# A nanobody across two helices of an Smr domain

A phenylalanine marks one edge of this site on an Smr domain-containing protein from a Chloroflexota bacterium. Beside it, two helices present small hydrophobic side chains, a leucine and a pair of glutamates. Nothing here was measured: the structures were computed, and every binding outcome came from evaluating those modelled interfaces.

Target sequence: MADLGTPGEPVLDLHGLRVAEAVRRTNGFLFGEQARGTISVRIVTGHGTGAVKEAIRELLRGHPAVASARPALRTDAAMLVLLKPPRAGRRP

Starting nanobody: QVQLVESGGALVQPGGSLRLSCAASGFTFPIVLTRWYRQAPGKEREWVAGMLVILGTTSYEDSVKGRFTISRDDARNTVYLQMNSLKPEDTAVYYCNVLSDRNYWGQGTQVTVSS

Modelled complex:
Amino acid sequence: MADLGTPGEPVLDLHGLRVAEAVRRTNGFLFGEQARGTISVRIVTGHGTGAVKEAIRELLRGHPAVASARPALRTDAAMLVLLKPPRAGRRP
Amino acid sequence: QVQLVESGGALVQPGGSLRLSCAASGFTFPIVLTRWYRQAPGKEREWVAGMLVILGTTSYEDSVKGRFTISRDDARNTVYLQMNSLKPEDTAVYYCNVLSDRNYWGQGTQVTVSS
């Protein structure tokens, strides 16, 4: 089992960010990538205090752009996220 | 300094209702998550309900869904848990939890559902 993600898949790196900023950036990233039709993304939270990881897990759990999310195998420093398709009939 | 003060716990009969409040003060970082947990005697603390502030989305543990409602009053910086159709198994100490820069916990308020 390889949880390395897809080559070329967008990655958001949240290392060093405060919790509220990490959440804000992740929220924008998820909607932005969904709008582009991106199938999957990776969110890297790092090994900090755990507060960012906790907040991101909660954000992903109920996020309207997210089809599914899971931690990467053998580490909880990254989340692997499948996105829902963009809304039908709407164009950039 | 950060304070979370819970109130509203009481003794009620089965089928009754209660509203718990959690007043938050002293936060210098934005509040990201607000949650309620509960702990019954001899059991581990369990998650009950949560609200993600940026989206306003709510979630509930299955056994309380449809009976409990989490809400937030931004003007008062207060989180509520409306508990309806209370059952004896809802008896527990209820804790408010807030995630901002880190997790903050209240001291708890006792809810007892008994005849």
């Amino acid at each position: 089992m390889a949880d390395l993600g897809t080559p070329g898949e967008p990655v958001l790196d949240l290392h060093g960010l405060r919790v509220a900023e990490a959440v804000r950036r992740t929220n924008g990233f998820l909607f932005g990538e969904q709008a582009r039709g991106t199938i999957s993304v990776r969110i890297v939270t790092g090994h900090g205090t755990g507060a960012v990881k906790e907040a991101i897990r909660e954000l992903l759990r109920g996020h309207p752009a997210v089809a599914s999310a899971r931690p990467a195998l053998r580490t909880d420093a990254a989340m692997l996220v499948l996105l829902k398709p963009p809304r039908a009939g709407r164009r950039p | 300094q950060v304070q979370l003060v819970e109130s509203g716990g009481a003794l009620v009969q089965p089928g009754g209702s209660l509203r718990l409040s959690c007043a938050a003060s002293g936060f210098t970082f934005p509040i990201v998550l607000t949650r309620w947990y509960r702990q019954a005697p001899g059991k581990e603390r369990e998650w009950v309900a949560g609200m993600l502030v940026i989206l306003g989305t709510t979630s509930y543990e299955d056994s309380v869904k449809g009976r409990f409602t989490i809400s937030r009053d931004d003007a008062r910086n207060t989180v509520y848990l409306q508990m309806n159709s209370l059952k004896p198994e809802d008896t527990a100490v209820y804790y408010c939890n807030v995630l901002s820069d880190r997790n903050y916990w209240g001291q708890g308020t006792q809810v007892t559902v008994s005849s």

Residues are numbered sequentially along each chain, not by an antibody scheme. The target's first helix carries Val19, Ala20, Val23, Asn27 and Phe31. The second carries Ala51, Glu54, Ala55, Glu58 and Leu59, and leads into a loop with His63 and Pro64.

Every mutation was in the nanobody, and each trial was built on and compared with the best design so far, called the template.

## The CDR loops against the two helices

In trial 1, L33F was predicted to make the nanobody a much looser binder. Its Leu33, in CDR1, had rested against the target's Glu58, and phenylalanine reached Leu59 as well. But the binder's Arg35 switched its salt bridge from Glu54 to Glu58, and its Ile54 left the target's Val23 and Asn27. The ring may have been too bulky for its neighbours to stay seated.

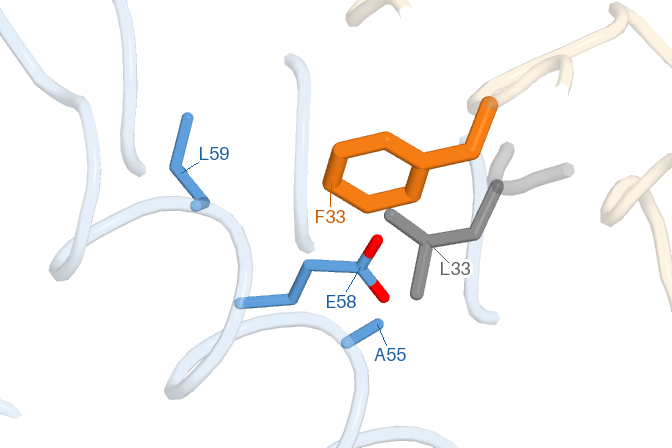
L33F near the target's Ala55, Glu58 and Leu59, with the old side chain in gray, the new one in orange and target residues in blue. Dashes in these pictures mark polar contacts in a single prediction; the text counts only contacts that most of the models share.

Given V32I, L33A, T57F and L99F in trial 2, the model expected greatly diminished binding. The new Phe57 in CDR2 covered the target from Leu59 to Pro64, but the pose moved. The binder's residue 32 lost the target's Ala20 and Val23, while residue 99 in CDR3 traded Ala55 for Ala51. No single mutation could be blamed.

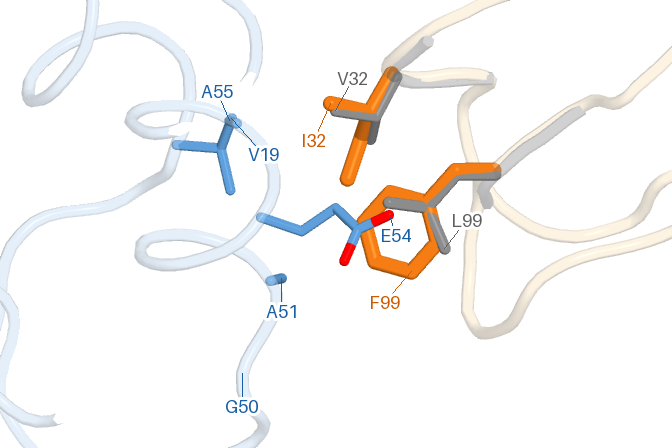
L99F and V32I near the target's Val19, Ala51, Glu54 and Ala55, with the old binder overlaid on the new pose.

Trial 3, with L52R, D101G, R102K and N103S, was a large predicted loss for binding. The model could not place this variant reliably. CDR2's Leu52 had lain against the target's Leu59, plausibly a poor spot for a charge, but the binder also gave up Asn103, its hydrogen-bond partner for the target's Glu54.

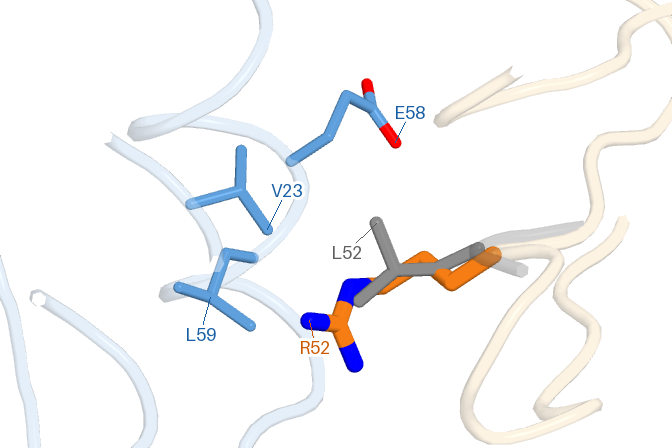
L52R overlaid on the template's pose, near the target's Val23, Glu58 and Leu59.

In trial 4, the F29S, V32I, T57R and L99F variant underperformed the template in predicted binding. Serine gave up the contact between the binder's Phe29 and the target's Arg18, and the new Arg57 only grazed the target. The pose shifted, again leaving residue 32 without the target's Ala20 and Val23.

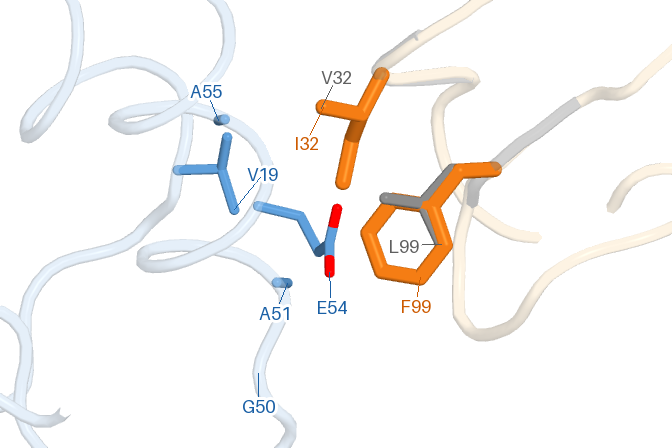
V32I and L99F near the target's Val19, Ala51 and Glu54, with the old binder overlaid on the new pose.

Trial 5's L52V, L99F and S100M were predicted to impair binding. The binder's Val52 reached the target's Glu58 and Leu59, Met100 found no lasting partner, and CDR1 lost Arg18 and Ala20. Every variant with Phe99 had changed pose, hinting that the ring fitted poorly, though it was never tested alone.

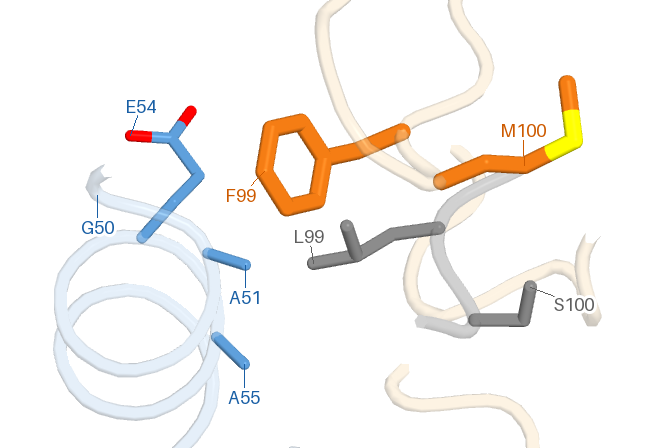
L99F and S100M, with the target's Gly50, Ala51, Glu54 and Ala55.

## CDR2 and CDR3 along the second helix

In trial 6, L52I was predicted to make the binder neither tighter nor looser. Isoleucine kept the target's Leu59 and added Glu58, while contacts elsewhere came and went. The swap preserved size and hydrophobicity, which may explain the tolerance. The template stayed.

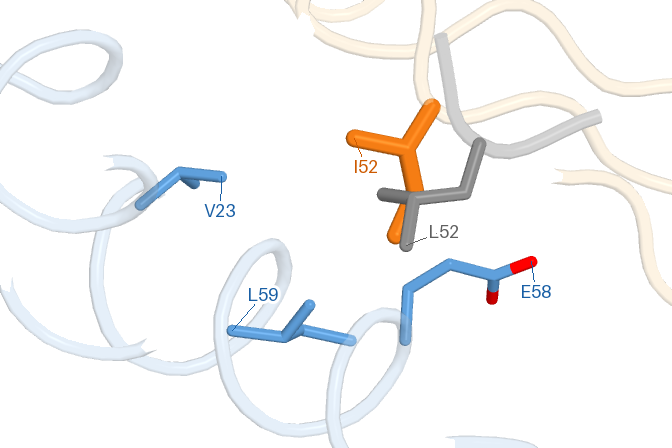
L52I beside the target's Val23, Glu58 and Leu59.

Given P30A, R35F, I54P and S59Q in trial 7, the model expected far weaker binding. No dependable pose emerged. R35F removed the salt bridge to the target's Glu54, and I54P put a backbone-constraining proline where the binder had met Val23, Arg24 and Asn27. Either could have been costly.

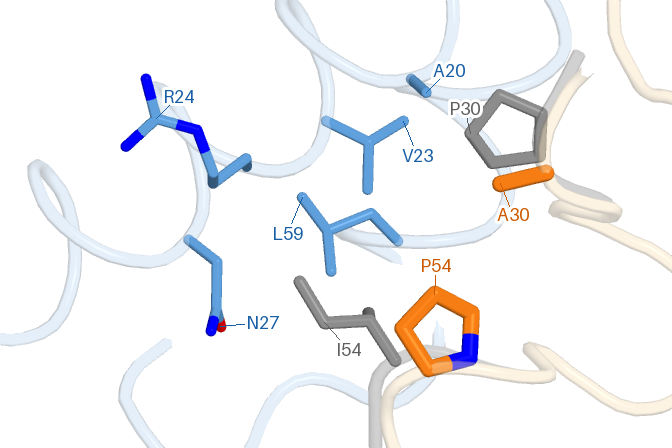
I54P and P30A overlaid on the template's pose, near the target's Ala20, Val23, Arg24 and Asn27.

Trial 8, L52Y, was predicted to be binding-neutral. Where leucine had packed only on the target's Leu59, tyrosine added Val23, Glu58 and a hydrogen bond to the backbone of Ala55, while the binder's Val32 lost Ala20. There seemed to be room for a ring but no net reward, and it was not kept.

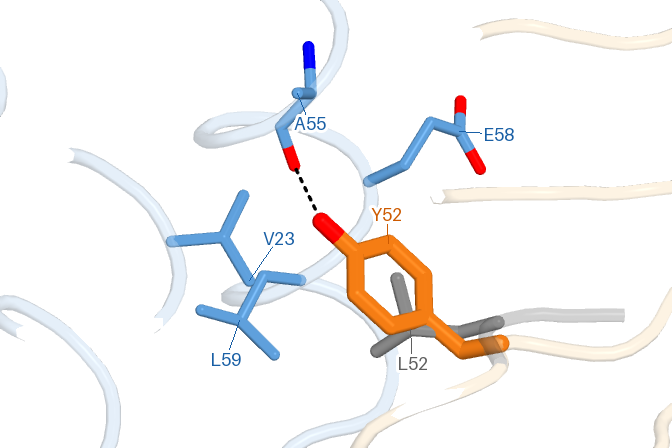
L52Y among the target's Val23, Ala55, Glu58 and Leu59.

In trial 9, the L99H variant's predicted binding fell far short of the template's. The binder's Leu99 had sat against the target's Glu54 and Ala55, and with histidine the model found no convincing placement. This single mutation suggested that the spot suited an aliphatic side chain better than a flat, polar ring.

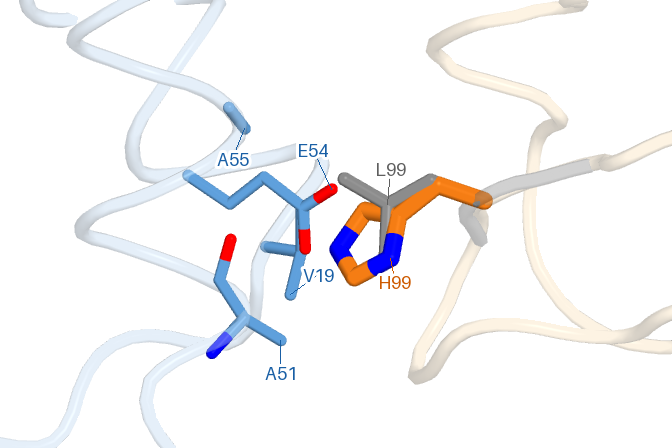
L99H overlaid on the template's pose, near the target's Val19, Ala51, Glu54 and Ala55.

Trial 10's I54H, L99I, S100V and D101I severely impaired predicted binding. The pose again became uncertain. Histidine replaced a hydrophobic contact with the target's first helix, and three consecutive β-branched residues may have constrained CDR3, but their effects could not be separated.

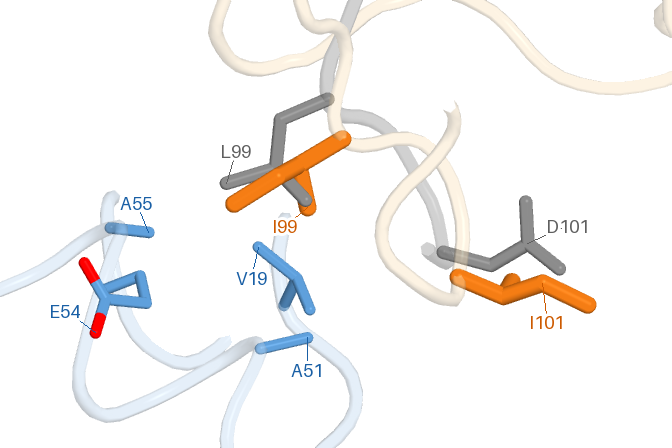
L99I and D101I, with the target's Val19, Ala51, Glu54 and Ala55.

In trial 11, L52V alone was predicted to make the nanobody a tighter binder. Valine kept the contact with the target's Leu59, and the binder's Leu55 joined it there, although its Ile54 lost Val23 and Asn27. These contacts did not clearly explain the gain. The variant became the template, and suggested that trial 5's trouble had involved its CDR3 mutations.

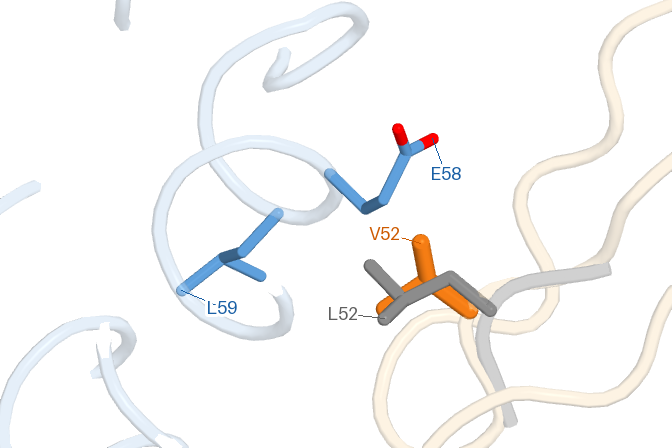
L52V beside the target's Glu58 and Leu59.

## From the Phe31 edge to Glu54

Given V32I, T34M, T57Y and L99I in trial 12, binding was predicted to improve. The binder's Thr57 had only brushed the target's Gly62, whereas tyrosine lay against Phe31, Leu59, His63 and Pro64 and hydrogen-bonded to Asn27. A ring with a polar tip plausibly suited that mixed surface.

The binder's Ile32 retained the target's Val19, Ala20 and Val23, Ile99 stayed on Glu54, and Met34 made no steady contact. Its Arg35 also gained a salt bridge to Glu58. Credit belonged to the group, and all four mutations were carried forward.

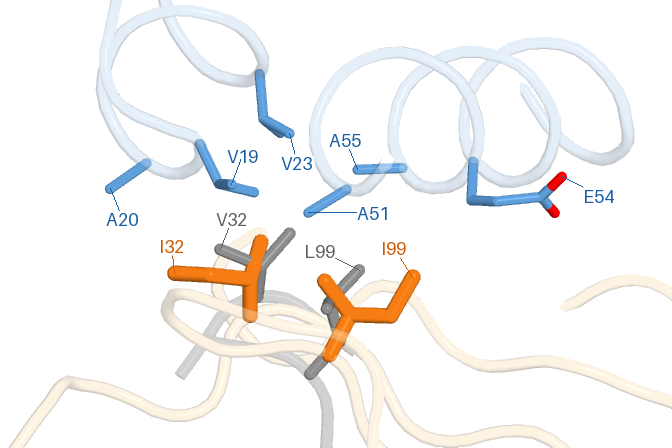
V32I and L99I, with the target's Val19, Ala20, Val23, Glu54 and Ala55.

Trial 13, N103K, came out binding-neutral in the model. The binder's Asn103 had by then only a glancing contact with the target's Glu54, and lysine lay more fully against it. Despite the opposite charges, no salt bridge appeared, and the template was unchanged.

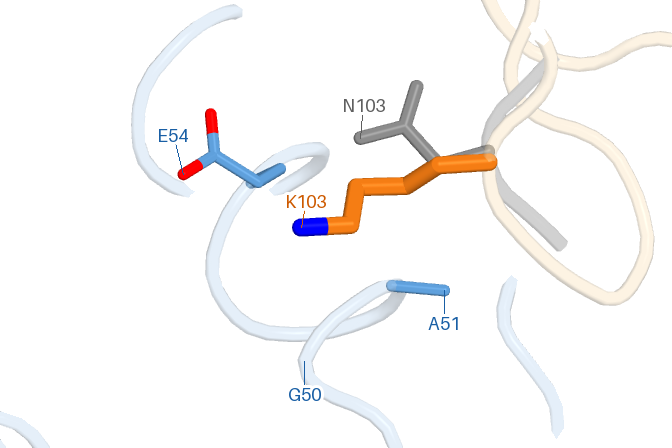
N103K near the target's Gly50, Ala51 and Glu54.

In trial 14, the L33F, V52R, S100D and D101S variant badly underperformed the template in predicted binding. It had no reliable pose. It repeated Phe33, harmful alone in trial 1, and again put arginine where the binder met the target's Leu59, though neither was isolated here.

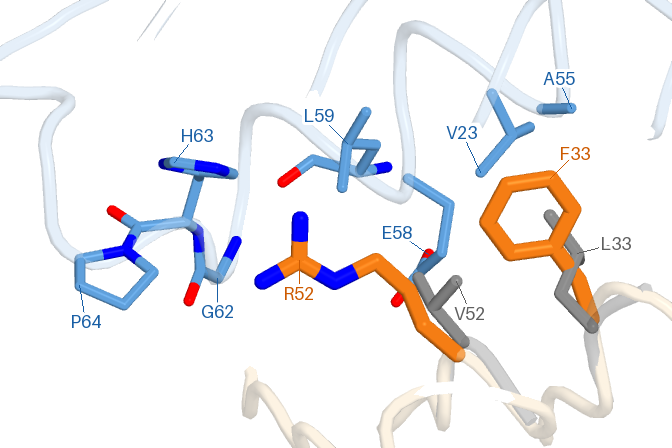
V52R and L33F overlaid on the template's pose, near the target's Val23, Ala55, Glu58 and Leu59.

Trial 15's L33A, V52I and N103K were predicted to improve binding. Alanine withdrew from the target's Ala55 and only skimmed Glu58, Ile52 kept valine's contacts with Glu58 and Leu59, and Lys103 settled against Gly50 and Glu54. Since N103K alone had been neutral, the smaller residue 33 may have eased crowding beside residue 52. That remained an inference, and Ala33 had also been part of trial 2's loss. All three entered the template.

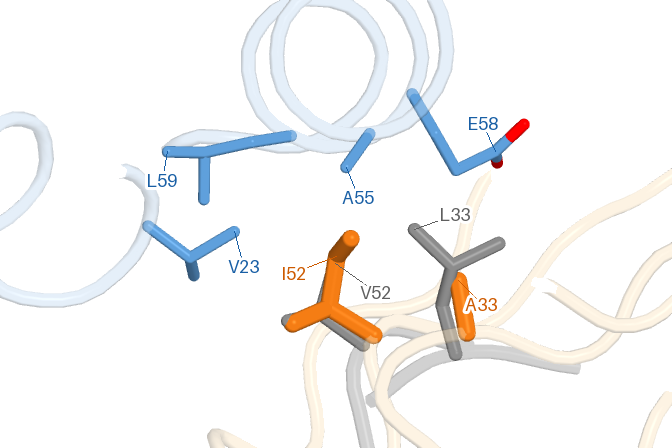
V52I and L33A beside the target's Val23, Ala55, Glu58 and Leu59.

## The first helix and the His63 loop

In trial 16, I32D, Y57W and K103R were predicted to make the nanobody a much looser binder. Aspartate kept only Val19 of the target's hydrophobic Val19, Ala20 and Val23 patch. Tryptophan still covered the His63 loop but lacked the hydrogen bond to Asn27, and arginine lost Gly50. A charge on the nonpolar patch and the missing hydroxyl were both plausible costs.

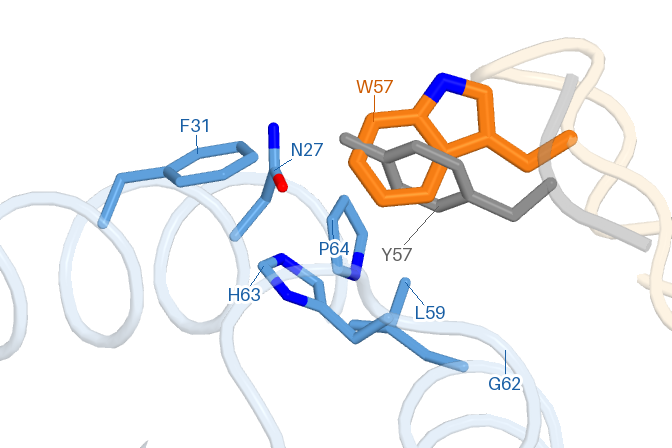
Y57W among the target's Asn27, Phe31, Leu59, His63 and Pro64.

Given S100T in trial 17, the model expected essentially unaltered binding. Serine had just skimmed the target's Val19, and threonine skimmed Val19 and Ala51. The position seemed too peripheral for an extra methyl group to matter, so serine stayed.

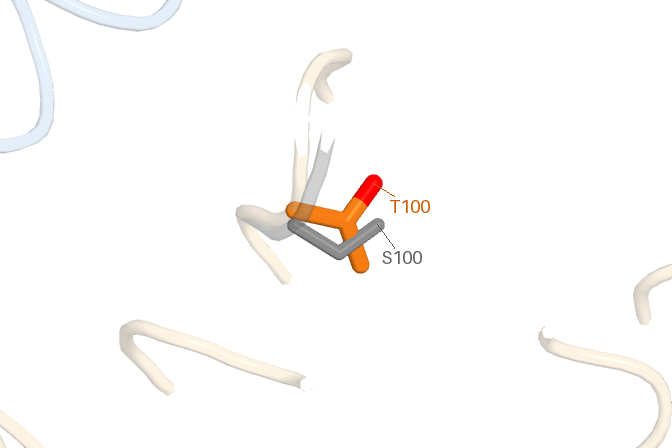
S100T, with no target residue close enough to be drawn.

Trial 18, with M51L, I52L, Y57N and S100E, was a large predicted loss for binding. Asparagine gave up Tyr57's hydrogen bond to the target's Asn27 and its packing on His63 and Pro64. The binder's Leu52 lost Glu58 and its Ile32 lost Val23, while a new salt bridge from its Asp101 to the target's Arg18 did not compensate. The missing ring was a likely contributor, though not an isolated one.

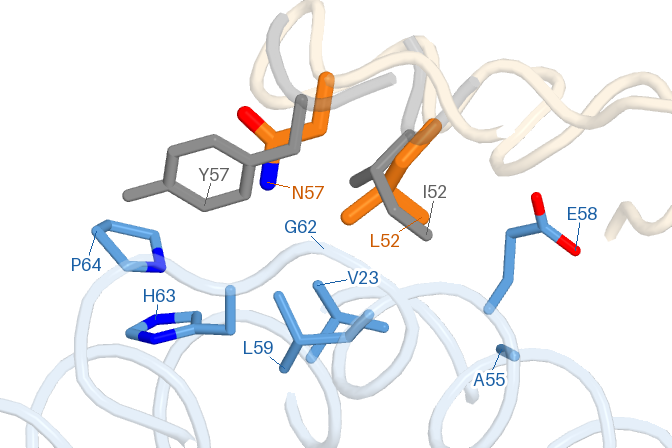
Y57N and I52L near the target's Glu58, Leu59, His63 and Pro64.

## What the target wants from a binder

The best design was trial 15's, carrying V32I, L33A, T34M, L52I, T57Y, L99I and N103K. Its interface was confidently modelled, and its predicted binding was far better than the starting nanobody's.

Final nanobody: QVQLVESGGALVQPGGSLRLSCAASGFTFPIIAMRWYRQAPGKEREWVAGMIVILGYTSYEDSVKGRFTISRDDARNTVYLQMNSLKPEDTAVYYCNVISDRKYWGQGTQVTVSS

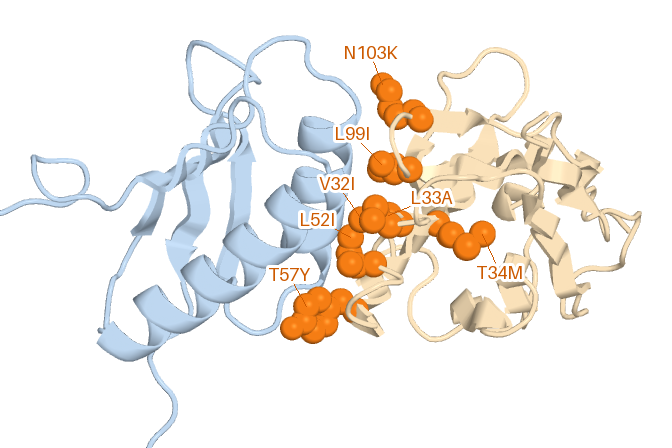
The final complex, with the target in pale blue, the binder in pale orange and side chains that differ from the start as orange spheres.

The predictions favored aliphatic side chains on the target's helices: the binder's Ile32 on Val19, Ala20 and Val23, a valine or isoleucine at 52 on Leu59, and Ile99 on Ala51, Glu54 and Ala55. They also favored designs with tyrosine at 57, hydrogen-bonding to the target's Asn27 while covering Leu59, His63 and Pro64, and with a small residue at 33. Most of these preferences came from grouped mutations.

The target's glutamates drew polar partners. The binder's Arg35 formed salt bridges with both Glu54 and Glu58, despite lying near the target's like-charged Arg61. Its Ser59 and framework Trp47 hydrogen-bonded to Glu58, and its Lys103 rested on Glu54.

The clearest things to avoid, by prediction, were phenylalanine at binder position 33 and histidine at 99. Charges at 32 or 52, phenylalanine at 99, and replacements for Ile54 or Arg35 appeared only in losing combinations. Extra contacts were no guarantee: the predictions favored side chains that fitted while keeping both helices engaged.